# A nanobody against a VRR-NUC domain-containing protein

The target is a VRR-NUC domain-containing protein from Arthrobacter agilis.

Target sequence: MTRFPVLTAAEHRLKMCNAWSEQQLQDKVVQLAEELGWMTFHVYDSRRSNPGWPDLVLVHPVCRRLIIWELKSKNGRATPAQLTWLTALRNLGLNVGIKKPEDWASESIQRELAARADSTIEGTPSA

Starting nanobody, numbered sequentially along the chain: QVQLVESGGGLVQAEGSLRLSCLVSGDASLNNIMGWYRQAPGKQREFVARILDDSFTNYADSVRGRFTISKDNSKKTLYLQMGSLQPEDTAVYYCRLRDKGIYWGQGTQVTVSS

This is the structural model for those sequences.
């Protein structure tokens, strides 16, 4: 073998995304969500909050959708408190879960955010 | 500072084709979301097509299958290839870029005659 293995575009994307911190993943998710018309709530400082609440709440008021996600880096793990909250919210029928860089690399996050949200009407900014 | 300049608009017959270009100048992040919007007279601006990460695209239902968004990073240019044009596609077409901020171009007029 005298050559490096050739990565597919999908494999290369996964390698790049897996290097992201939790904050970098959050920035990508929030940026797209806001572009698609989601209202976003994310905790910058949780020291005065109950432990384990998921980091990201997304509300699309036009499409009447709610998403609640805990974001983690490739090797990050949900705490027991986070799993307790996620389980309770899932049992209420809410769209909740843990998302990792691989979920961005596979484009599953993007597809879920864009579903029924791509017809958002914007205002008319001055040029 | 980021600036967007559209070109390629004009008058075309129904069933015809046009390619719009949007040149990005300034210090835009490569991790951006770009898209095309359009505004017909008396209507609100509406979404047409979007691309992120140079690969993920989505389209308004009214243009799916007829329009193709693409991007050439070496030329810092976003494209919209418009085919099977109809009079209802007549509008001013705007380029939009989101990185940390939101930027719009000045728009380019597309007029489709019957």
């Amino acid at each position: 073998m005298t050559r490096f293995p050739v990565l597919t575009a999908a494999e290369h994307r996964l390698k790049m995304c897996n290097a992201w911190s939790e904050q970098q993943l959050q920035d990508k998710v929030v940026q797209l969500a806001e572009e698609l018309g989601w209202m976003t709530f994310h905790v910058y400082d949780s020291r005065r909050s109950n432990p384990g609440w998921p980091d990201l709440v997304l509300v699309h008021p036009v499409c009447r959708r709610l998403i609640i996600w805990e974001l983690k880096s490739k090797n990050g793990r949900a705490t027991p408190a986070q799993l307790t909250w996620l389980t309770a919210l899932r049992n209420l029928g809410l769209n909740v879960g843990i998302k990792k860089p691989e979920d961005w690399a596979s484009e599953s996050i993007q597809r879920e955010l864009a579903a029924r949200a791509d017809s958002t009407i914007e205002g008319t900014p001055s040029a | 500072q980021v600036q967007l300049v559209e070109s390629g608009g004009g008058l075309v017959q129904a069933e015809g084709s046009l390619r719009l270009s949007c040149l990005v100048s300034g210090d835009a992040s490569l991790n951006n979301i770009m898209g095309w919007y359009r505004q017909a007279p008396g209507k609100q601006r509406e979404f047409v097509a979007r691309i992120l990460d140079d690969s993920f695209t989505n389209y308004a239902d009214s243009v799916r299958g007829r329009f193709t968004i693409s991007k050439d990073n070496s030329k810092k240019t976003l494209y919209l290839q418009m085919g099977s044009l109809q009079p209802e596609d007549t509008a001013v077409y705007y380029c939009r870029l989101r990185d940390k901020g939101i930027y719009w171009g000045q728009g380019t007029q597309v007029t489709v005659s019957s």

Every structure and effect described here is a model's prediction, plausible but unchecked by experiment.

## CDR2 and the target's helices

What happens when D53W puts a tryptophan into CDR2? Computed binding goes down. In the starting design, our template, Asp53 forms a salt bridge with the target's Lys28 and a hydrogen bond with its Trp104. Trp53 instead rests against the target's Trp20 and Lys28, while the neighbouring binder residue Asp54 takes over the bond to Trp104. The binder's Ser55 also loses its hydrogen bond to target Glu107, and its Arg96 stops packing against target Glu35. The ring's new contacts apparently cannot repay the loss of a charge pair and these other changes, so Asp53 stays.

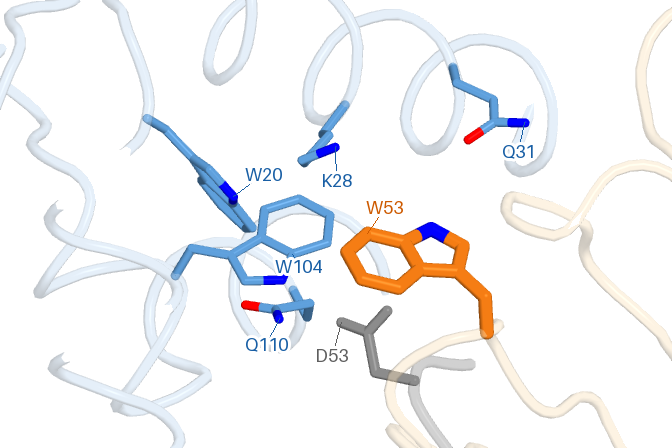
D53W is shown with the old side chain in gray, the new one in orange, and the target's Trp20, Lys28, Gln31, Trp104 and Gln110 in blue. The close-ups each come from a single predicted structure, whose polar contacts are dashed; the text goes by what most predictions agree on, which may be fewer bonds.

Does Y59F, which removes a hydroxyl farther along CDR2, make a difference? The mutation is predicted to be tolerated, with essentially no change. Tyr59 only grazes the target's Asp118, and Phe59 does the same. A hydroxyl this far toward the margin probably has little to contribute, and the template keeps its tyrosine.

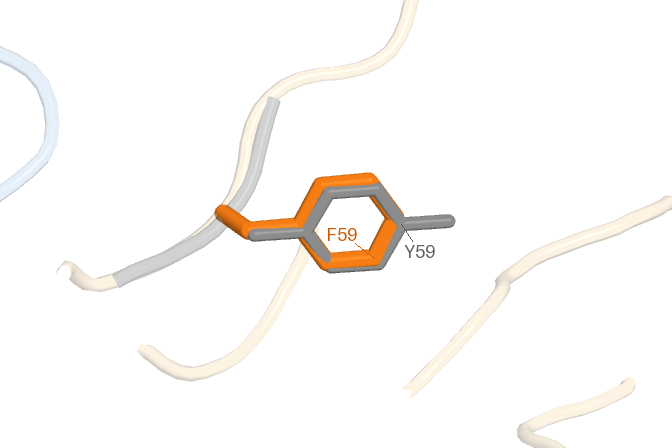
Y59F is shown in close-up, with no target residue near enough to be drawn.

What about F56W, an exchange of one aromatic ring for another in CDR2? Predicted affinity is higher. Phe56 lies against the target's Glu107, Gln110 and Arg111, whereas Trp56 keeps Glu107 and Gln110 and trades Arg111 for Ala114. The broader indole may cover this surface better, since both alanine and the carbon stems of polar side chains can support a ring. The gain comes even though the binder's Arg50 loses its salt bridge to target Glu35 and its Ser55 loses the bond to target Glu107. This mutant becomes the template.

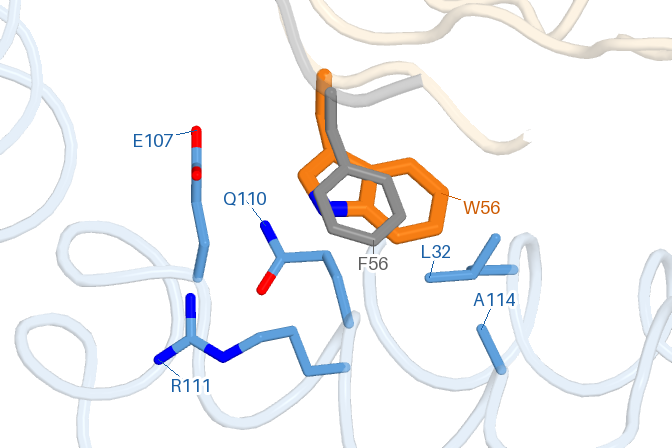
F56W is shown with the target's Leu32, Glu107, Gln110, Arg111 and Ala114.

Can L52I, also in CDR2, swap leucine for its isomer? The mutant is inferior by the score. In this template Leu52 leans on the target's Trp104, but Ile52 touches the target's Leu32 instead. The binder also loses the hydrogen bond from Asp53 to target Trp104, the backbone bond between its Asn31 and target Gln31, and the packing of Arg98 against target Glu34. Isoleucine branches closer to the backbone, which probably makes it the less suitable shape despite its equal size. Leu52 is retained.

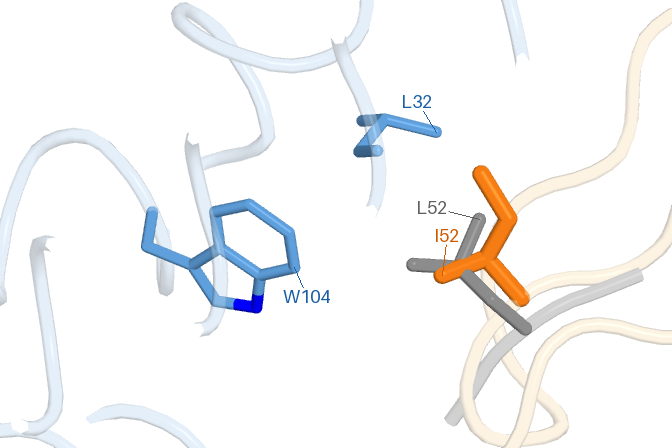
L52I is shown with the target's Leu32 and Trp104.

## CDR1 and CDR3 around the target's Gln31 and Glu35

How does CDR1 respond to I33P? Computed binding drops sharply. Ile33 sits against the target's Gln31, Leu32 and Glu35, while Pro33 no longer reaches Leu32. The nanobody shifts on the target, losing the backbone bond from its Asn31 to target Gln31 and the bond from its Asp53 to target Trp104. A likely reason is that the compact proline cannot fill the hydrophobic space isoleucine occupies, and its constrained backbone may add to the cost. The template is unchanged.

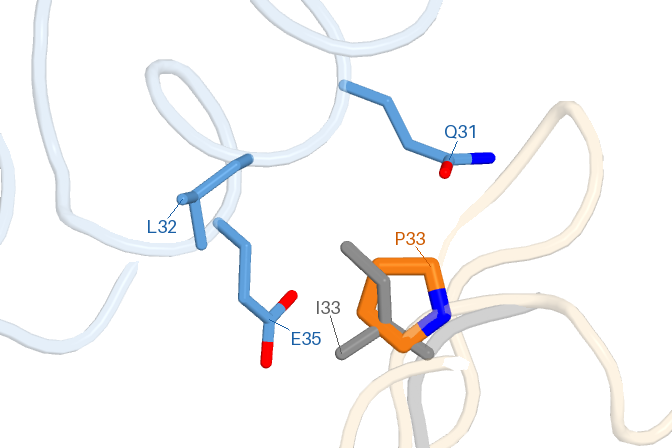
I33P is shown with the target's Gln31, Leu32 and Glu35.

What does R96K do in CDR3, where it leaves the positive charge in place? It is predicted to boost binding. Arg96 both packs against the target's Glu35 and forms a salt bridge with it, and Lys96 keeps only the salt bridge. Meanwhile the binder's Arg50 recovers its own bridge to Glu35. The slimmer lysine may leave more room for the other basic side chains gathered around this glutamate, so a residue can help while touching less. The template now carries both F56W and R96K.

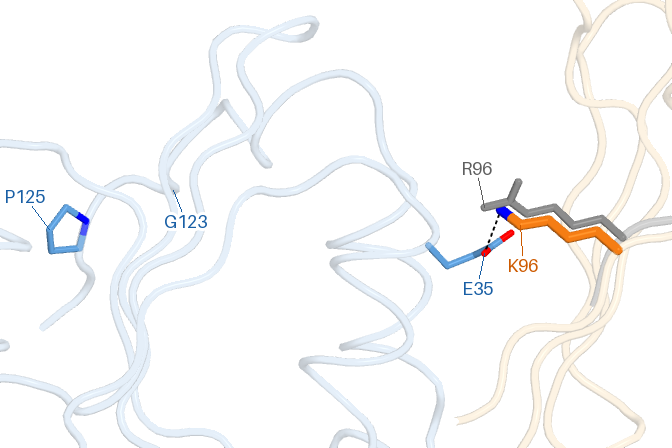
R96K is shown with the target's Glu35, Gly123 and Pro125.

What follows when N32Y brings a ring into CDR1? Predicted affinity is lower. The binder's Asn32 makes only glancing contact with the target's Gln31, and Tyr32 gets no more from it. In CDR3, Arg98 gains packing against that glutamine and Asp99 gains a backbone hydrogen bond to it, but the binder's Asn31 loses its bond to target Lys28. The ring may unsettle its neighbour without earning anything itself, although these mixed changes do not decide the matter. Asn32 remains.

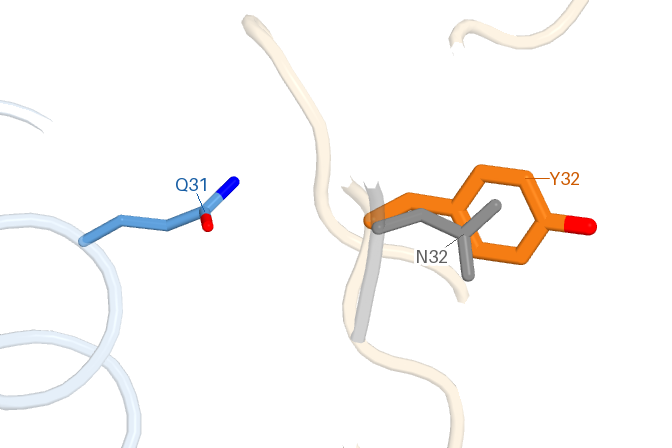
N32Y is shown near the target's Gln31, with the old binder laid onto the new pose.

Does R98K, another arginine-to-lysine mutation in CDR3, behave like R96K? No, this one is predicted to diminish binding. Arg98 lies against the target's Glu35 and forms a salt bridge with it. Lys98 spreads its packing over the target's Gln31, Glu34 and Glu35 and adds a backbone hydrogen bond to Gln31, but its salt bridge moves to Glu34. Pairing with Glu35 in particular seems to be worth more than this wider contact, so the template keeps Arg98.

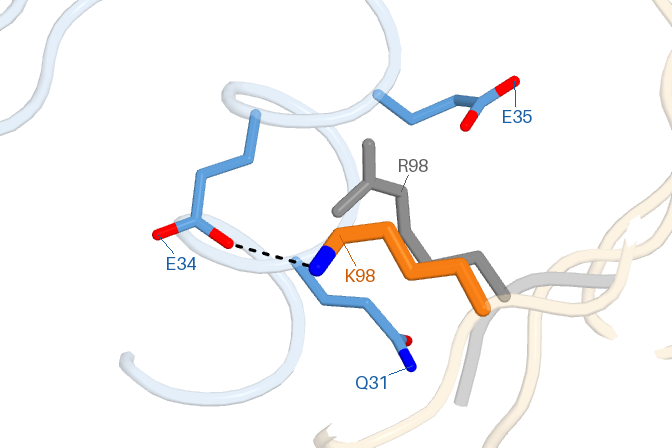
R98K is shown with the target's Gln31, Glu34 and Glu35.

## CDR2 beside the target's Trp104

How does L52I fare now that the template contains Lys96? Once again, computed binding goes down. Here Leu52 touches both Leu32 and Trp104 of the target, and Ile52 keeps only Leu32. Elsewhere the binder's Trp56 gains contact with target Arg111, and its Arg98 and Asp99 pick up target Gln31, yet the mutant still falls short. In both backgrounds isoleucine gives up Trp104, which suggests that this contact matters. Leucine stays.

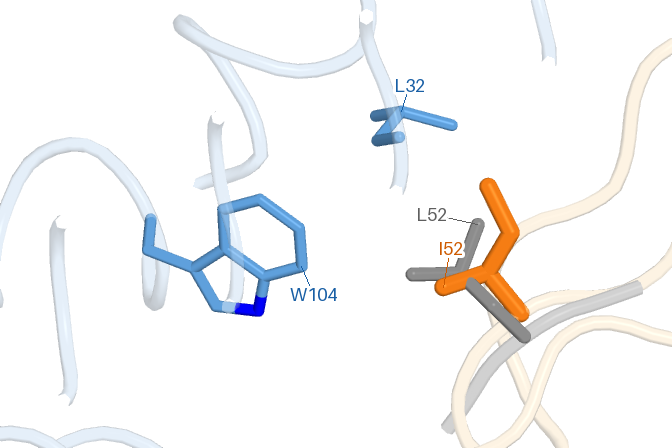
L52I is shown in the template containing Lys96, with the target's Leu32 and Trp104.

What if D53N keeps the shape of this CDR2 residue and removes its charge? Predicted affinity is far lower. Asp53 has a salt bridge to the target's Lys28 and a hydrogen bond to its Trp104, whereas Asn53 holds no lasting contact with the target. The binder's Asn31 gains some packing against Lys28, to little avail. Both replacements tried here lose the negative charge, making it the probable key; tryptophan at least offers some packing in exchange. The template retains Asp53.

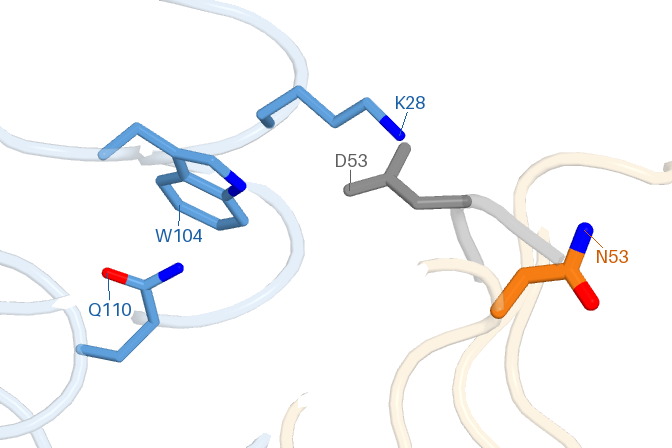
D53N is shown with the target's Lys28, Trp104 and Gln110.

What comes of an aromatic side chain in L52F? This CDR2 mutation is predicted to be severely damaging. Phe52 preserves the leucine's contacts with the target's Leu32 and Trp104 and also reaches its Lys28, but the nanobody moves to a different pose. The site probably cannot accept a rigid ring without displacing the surrounding interface. Touching more of the target does not guarantee a better fit, and the mutation is dropped.

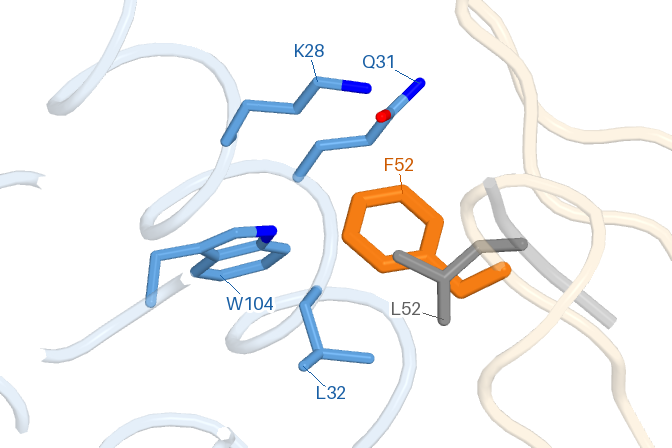
L52F is shown with the target's Lys28, Gln31, Leu32 and Trp104.

Where does W56H lead, with its smaller, more polar ring in CDR2? The mutant is far inferior by the score. Trp56 covers the target's Glu107, Gln110 and Ala114. In a shifted pose, His56 meets the target's Arg13, Ala105 and Glu107 and hydrogen-bonds to the backbone of Ala105.

The effect reaches CDR1, where Asn31 trades its original bonds for a backbone bond to target Lys28. The binder's Asn32 and the backbone of its Ile33 bond to target Gln31, and Ile33 leaves target Glu35. The predicted order of tryptophan, then phenylalanine, then histidine suggests that a broad, largely nonpolar ring helps hold the nanobody in place. Trp56 is kept.

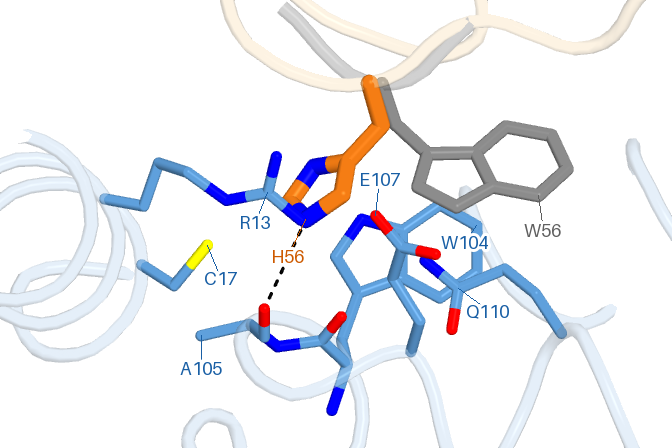
W56H is shown with the target's Arg13, Cys17, Trp104, Ala105, Glu107 and Gln110, with the old binder laid onto the new pose.

And what of L52Y, which gives CDR2 a ring bearing a hydroxyl? Computed binding falls steeply. Tyr52 touches the target's Leu32 and Trp104 just as leucine does, so the contacts alone do not explain the loss. Taken with the phenylalanine mutant, it suggests that aromatic bulk fits poorly here, and the template stays with Leu52.

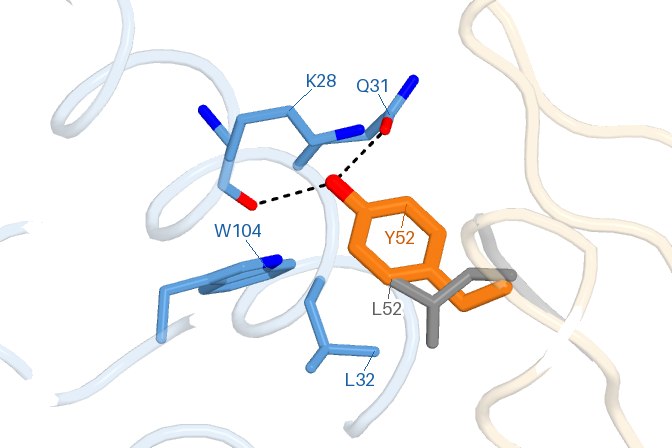
L52Y is shown with the target's Lys28, Gln31, Leu32 and Trp104, with the old binder laid onto the new pose.

## Along the target helix from Lys28 to Leu36

What is the effect of N31Y in CDR1? It is predicted to weaken binding. The binder's Asn31 hydrogen-bonds to the target's Lys28 and makes a backbone hydrogen bond with the target's Gln31. Tyr31 sustains neither and finds no stable replacement. A short amide seems suited to these polar partners, whereas tyrosine carries its polar group much farther out. Asn31 is left in place.

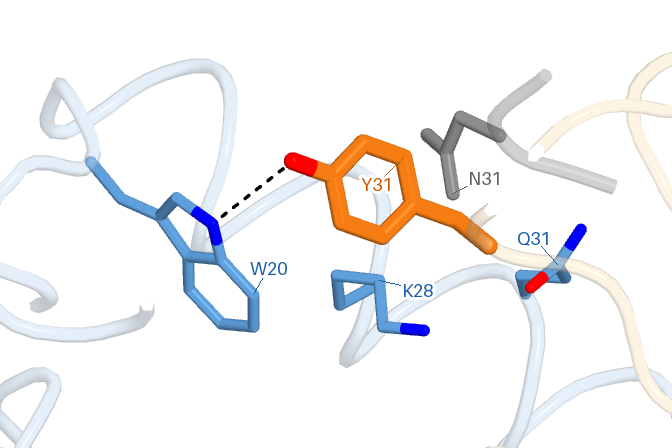
N31Y is shown with the target's Trp20, Lys28 and Gln31.

How does the nanobody take R50P, at the beginning of CDR2? Predicted affinity is much lower. Arg50 lays its long side chain against the target's Glu35 and Leu36 and forms a salt bridge with Glu35, while Pro50 scarcely reaches either residue. The binder gains packing from Asn58 to target Ala114, Lys96 to target Glu35 and Arg98 to target Gln31, but its Asn31 loses the bond to target Lys28. Proline removes charge and reach and may also distort the backbone, and this mutant cannot separate those costs. Arg50 stays.

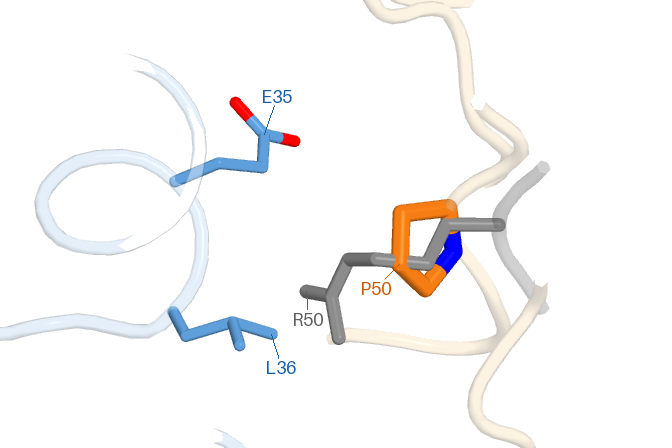
R50P is shown with the target's Glu35 and Leu36.

What does a short, neutral side chain do in CDR3, as in R98T? The mutation is predicted to be highly damaging. Thr98 makes a hydrogen bond to the target's Glu35 in place of the arginine's packing and salt bridge. That glutamate also loses its hydrogen bond with the binder's framework residue Tyr37 and its salt bridge with the binder's Arg50. Arg98 therefore seems to support a whole network, which may be why threonine costs more than the still-charged lysine. The template keeps its arginine.

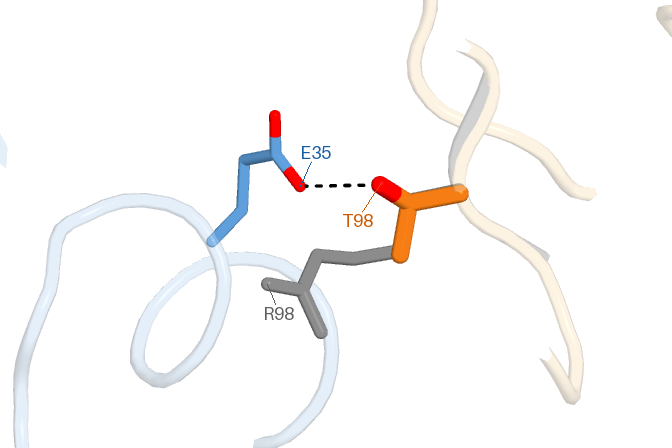
R98T is shown with the target's Glu35, with the old binder laid onto the new pose.

How much does a single methylene matter when I33V removes it from CDR1? Computed binding goes down a long way. Ile33 spans the target's Gln31, Leu32 and Glu35, but Val33 touches only Glu35. The binder's Asn31 loses its bonds to target Lys28 and Gln31, while its Asn32 now packs against that glutamine and hydrogen-bonds to it. Both valine and proline miss the target's Leu32, suggesting that this position needs the full reach of isoleucine, which is retained.

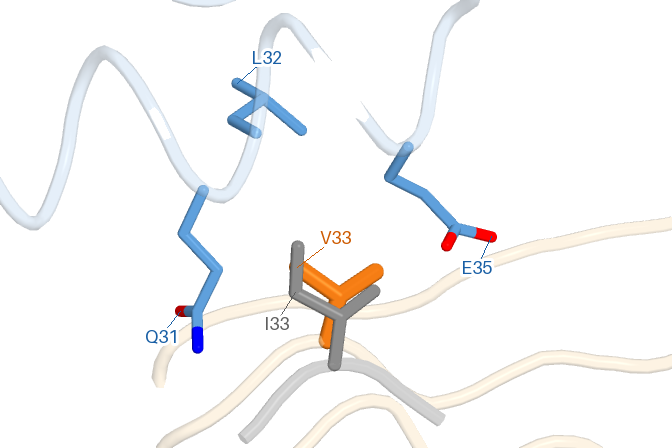
I33V is shown with the target's Gln31, Leu32 and Glu35.

What happens if N31G removes a CDR1 side chain altogether? The mutant is inferior by the score. Gly31 has no persistent contact with the target, losing both the asparagine's bond to target Lys28 and its backbone bond to target Gln31. New hydrogen bonds to that glutamine, from the binder's Asn32 and the backbone of its Asp99, do not make up the difference. Since a larger and a smaller residue lose the same interactions, the asparagine itself probably helps position the loop, and it stays.

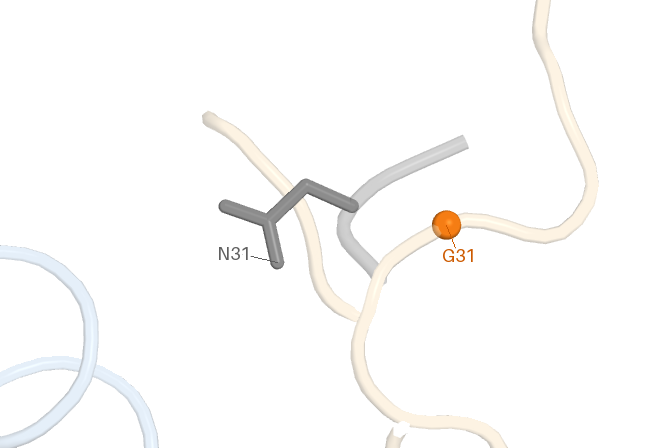
N31G is shown with the old binder laid onto the new pose and no target residue near enough to be drawn.

## What the interface asks of a binder

The best design carries F56W and R96K. Its predicted binding is far better than that of the starting nanobody, though confidence in the modelled interface is only moderate.

Final sequence: QVQLVESGGGLVQAEGSLRLSCLVSGDASLNNIMGWYRQAPGKQREFVARILDDSWTNYADSVRGRFTISKDNSKKTLYLQMGSLQPEDTAVYYCKLRDKGIYWGQGTQVTVSS

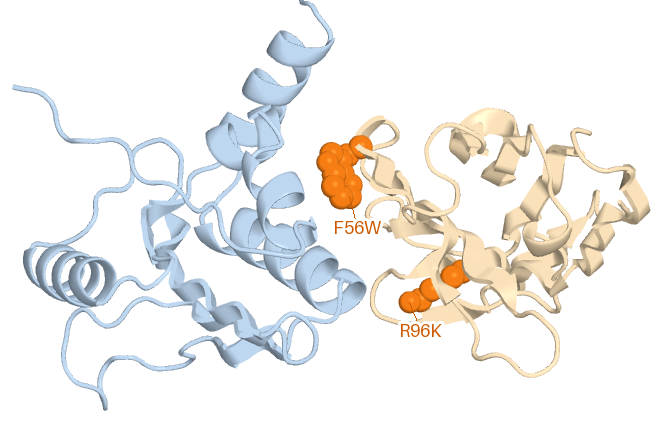
The whole final complex is shown with the target in pale blue, the binder in pale orange, and the side chains that differ from the start as orange spheres.

The predictions favor a cluster of positive charges around the target's Glu35, supplied by the binder's Arg50, Lys96 and Arg98. The framework's Tyr37 adds a hydrogen bond, though it is never varied. The basic residues are not interchangeable: lysine is preferred at binder position 96 and arginine at 98. Toward the target's Lys28, the predictions favor the negative charge of the binder's Asp53, which also bonds to target Trp104, and the small amide of the binder's Asn31.

The nonpolar contacts appear to depend on exact shape. The binder's Ile33 reaches the target's Leu32, its Leu52 fits against that leucine and target Trp104, and its broad Trp56 covers target Glu107, Gln110 and Ala114. At the margin, binder position 59 accepts either tyrosine or phenylalanine.

On the binder, the predictions argue against shortening position 33, putting isoleucine or an aromatic ring at 52, or using histidine at 56. They also disfavor losing the charge at 53 or 98, proline at 33 or 50, tyrosine at 31 or 32, and glycine at 31. What they favor throughout is a side chain that fits its own site while leaving its neighbours' key interactions with the target intact.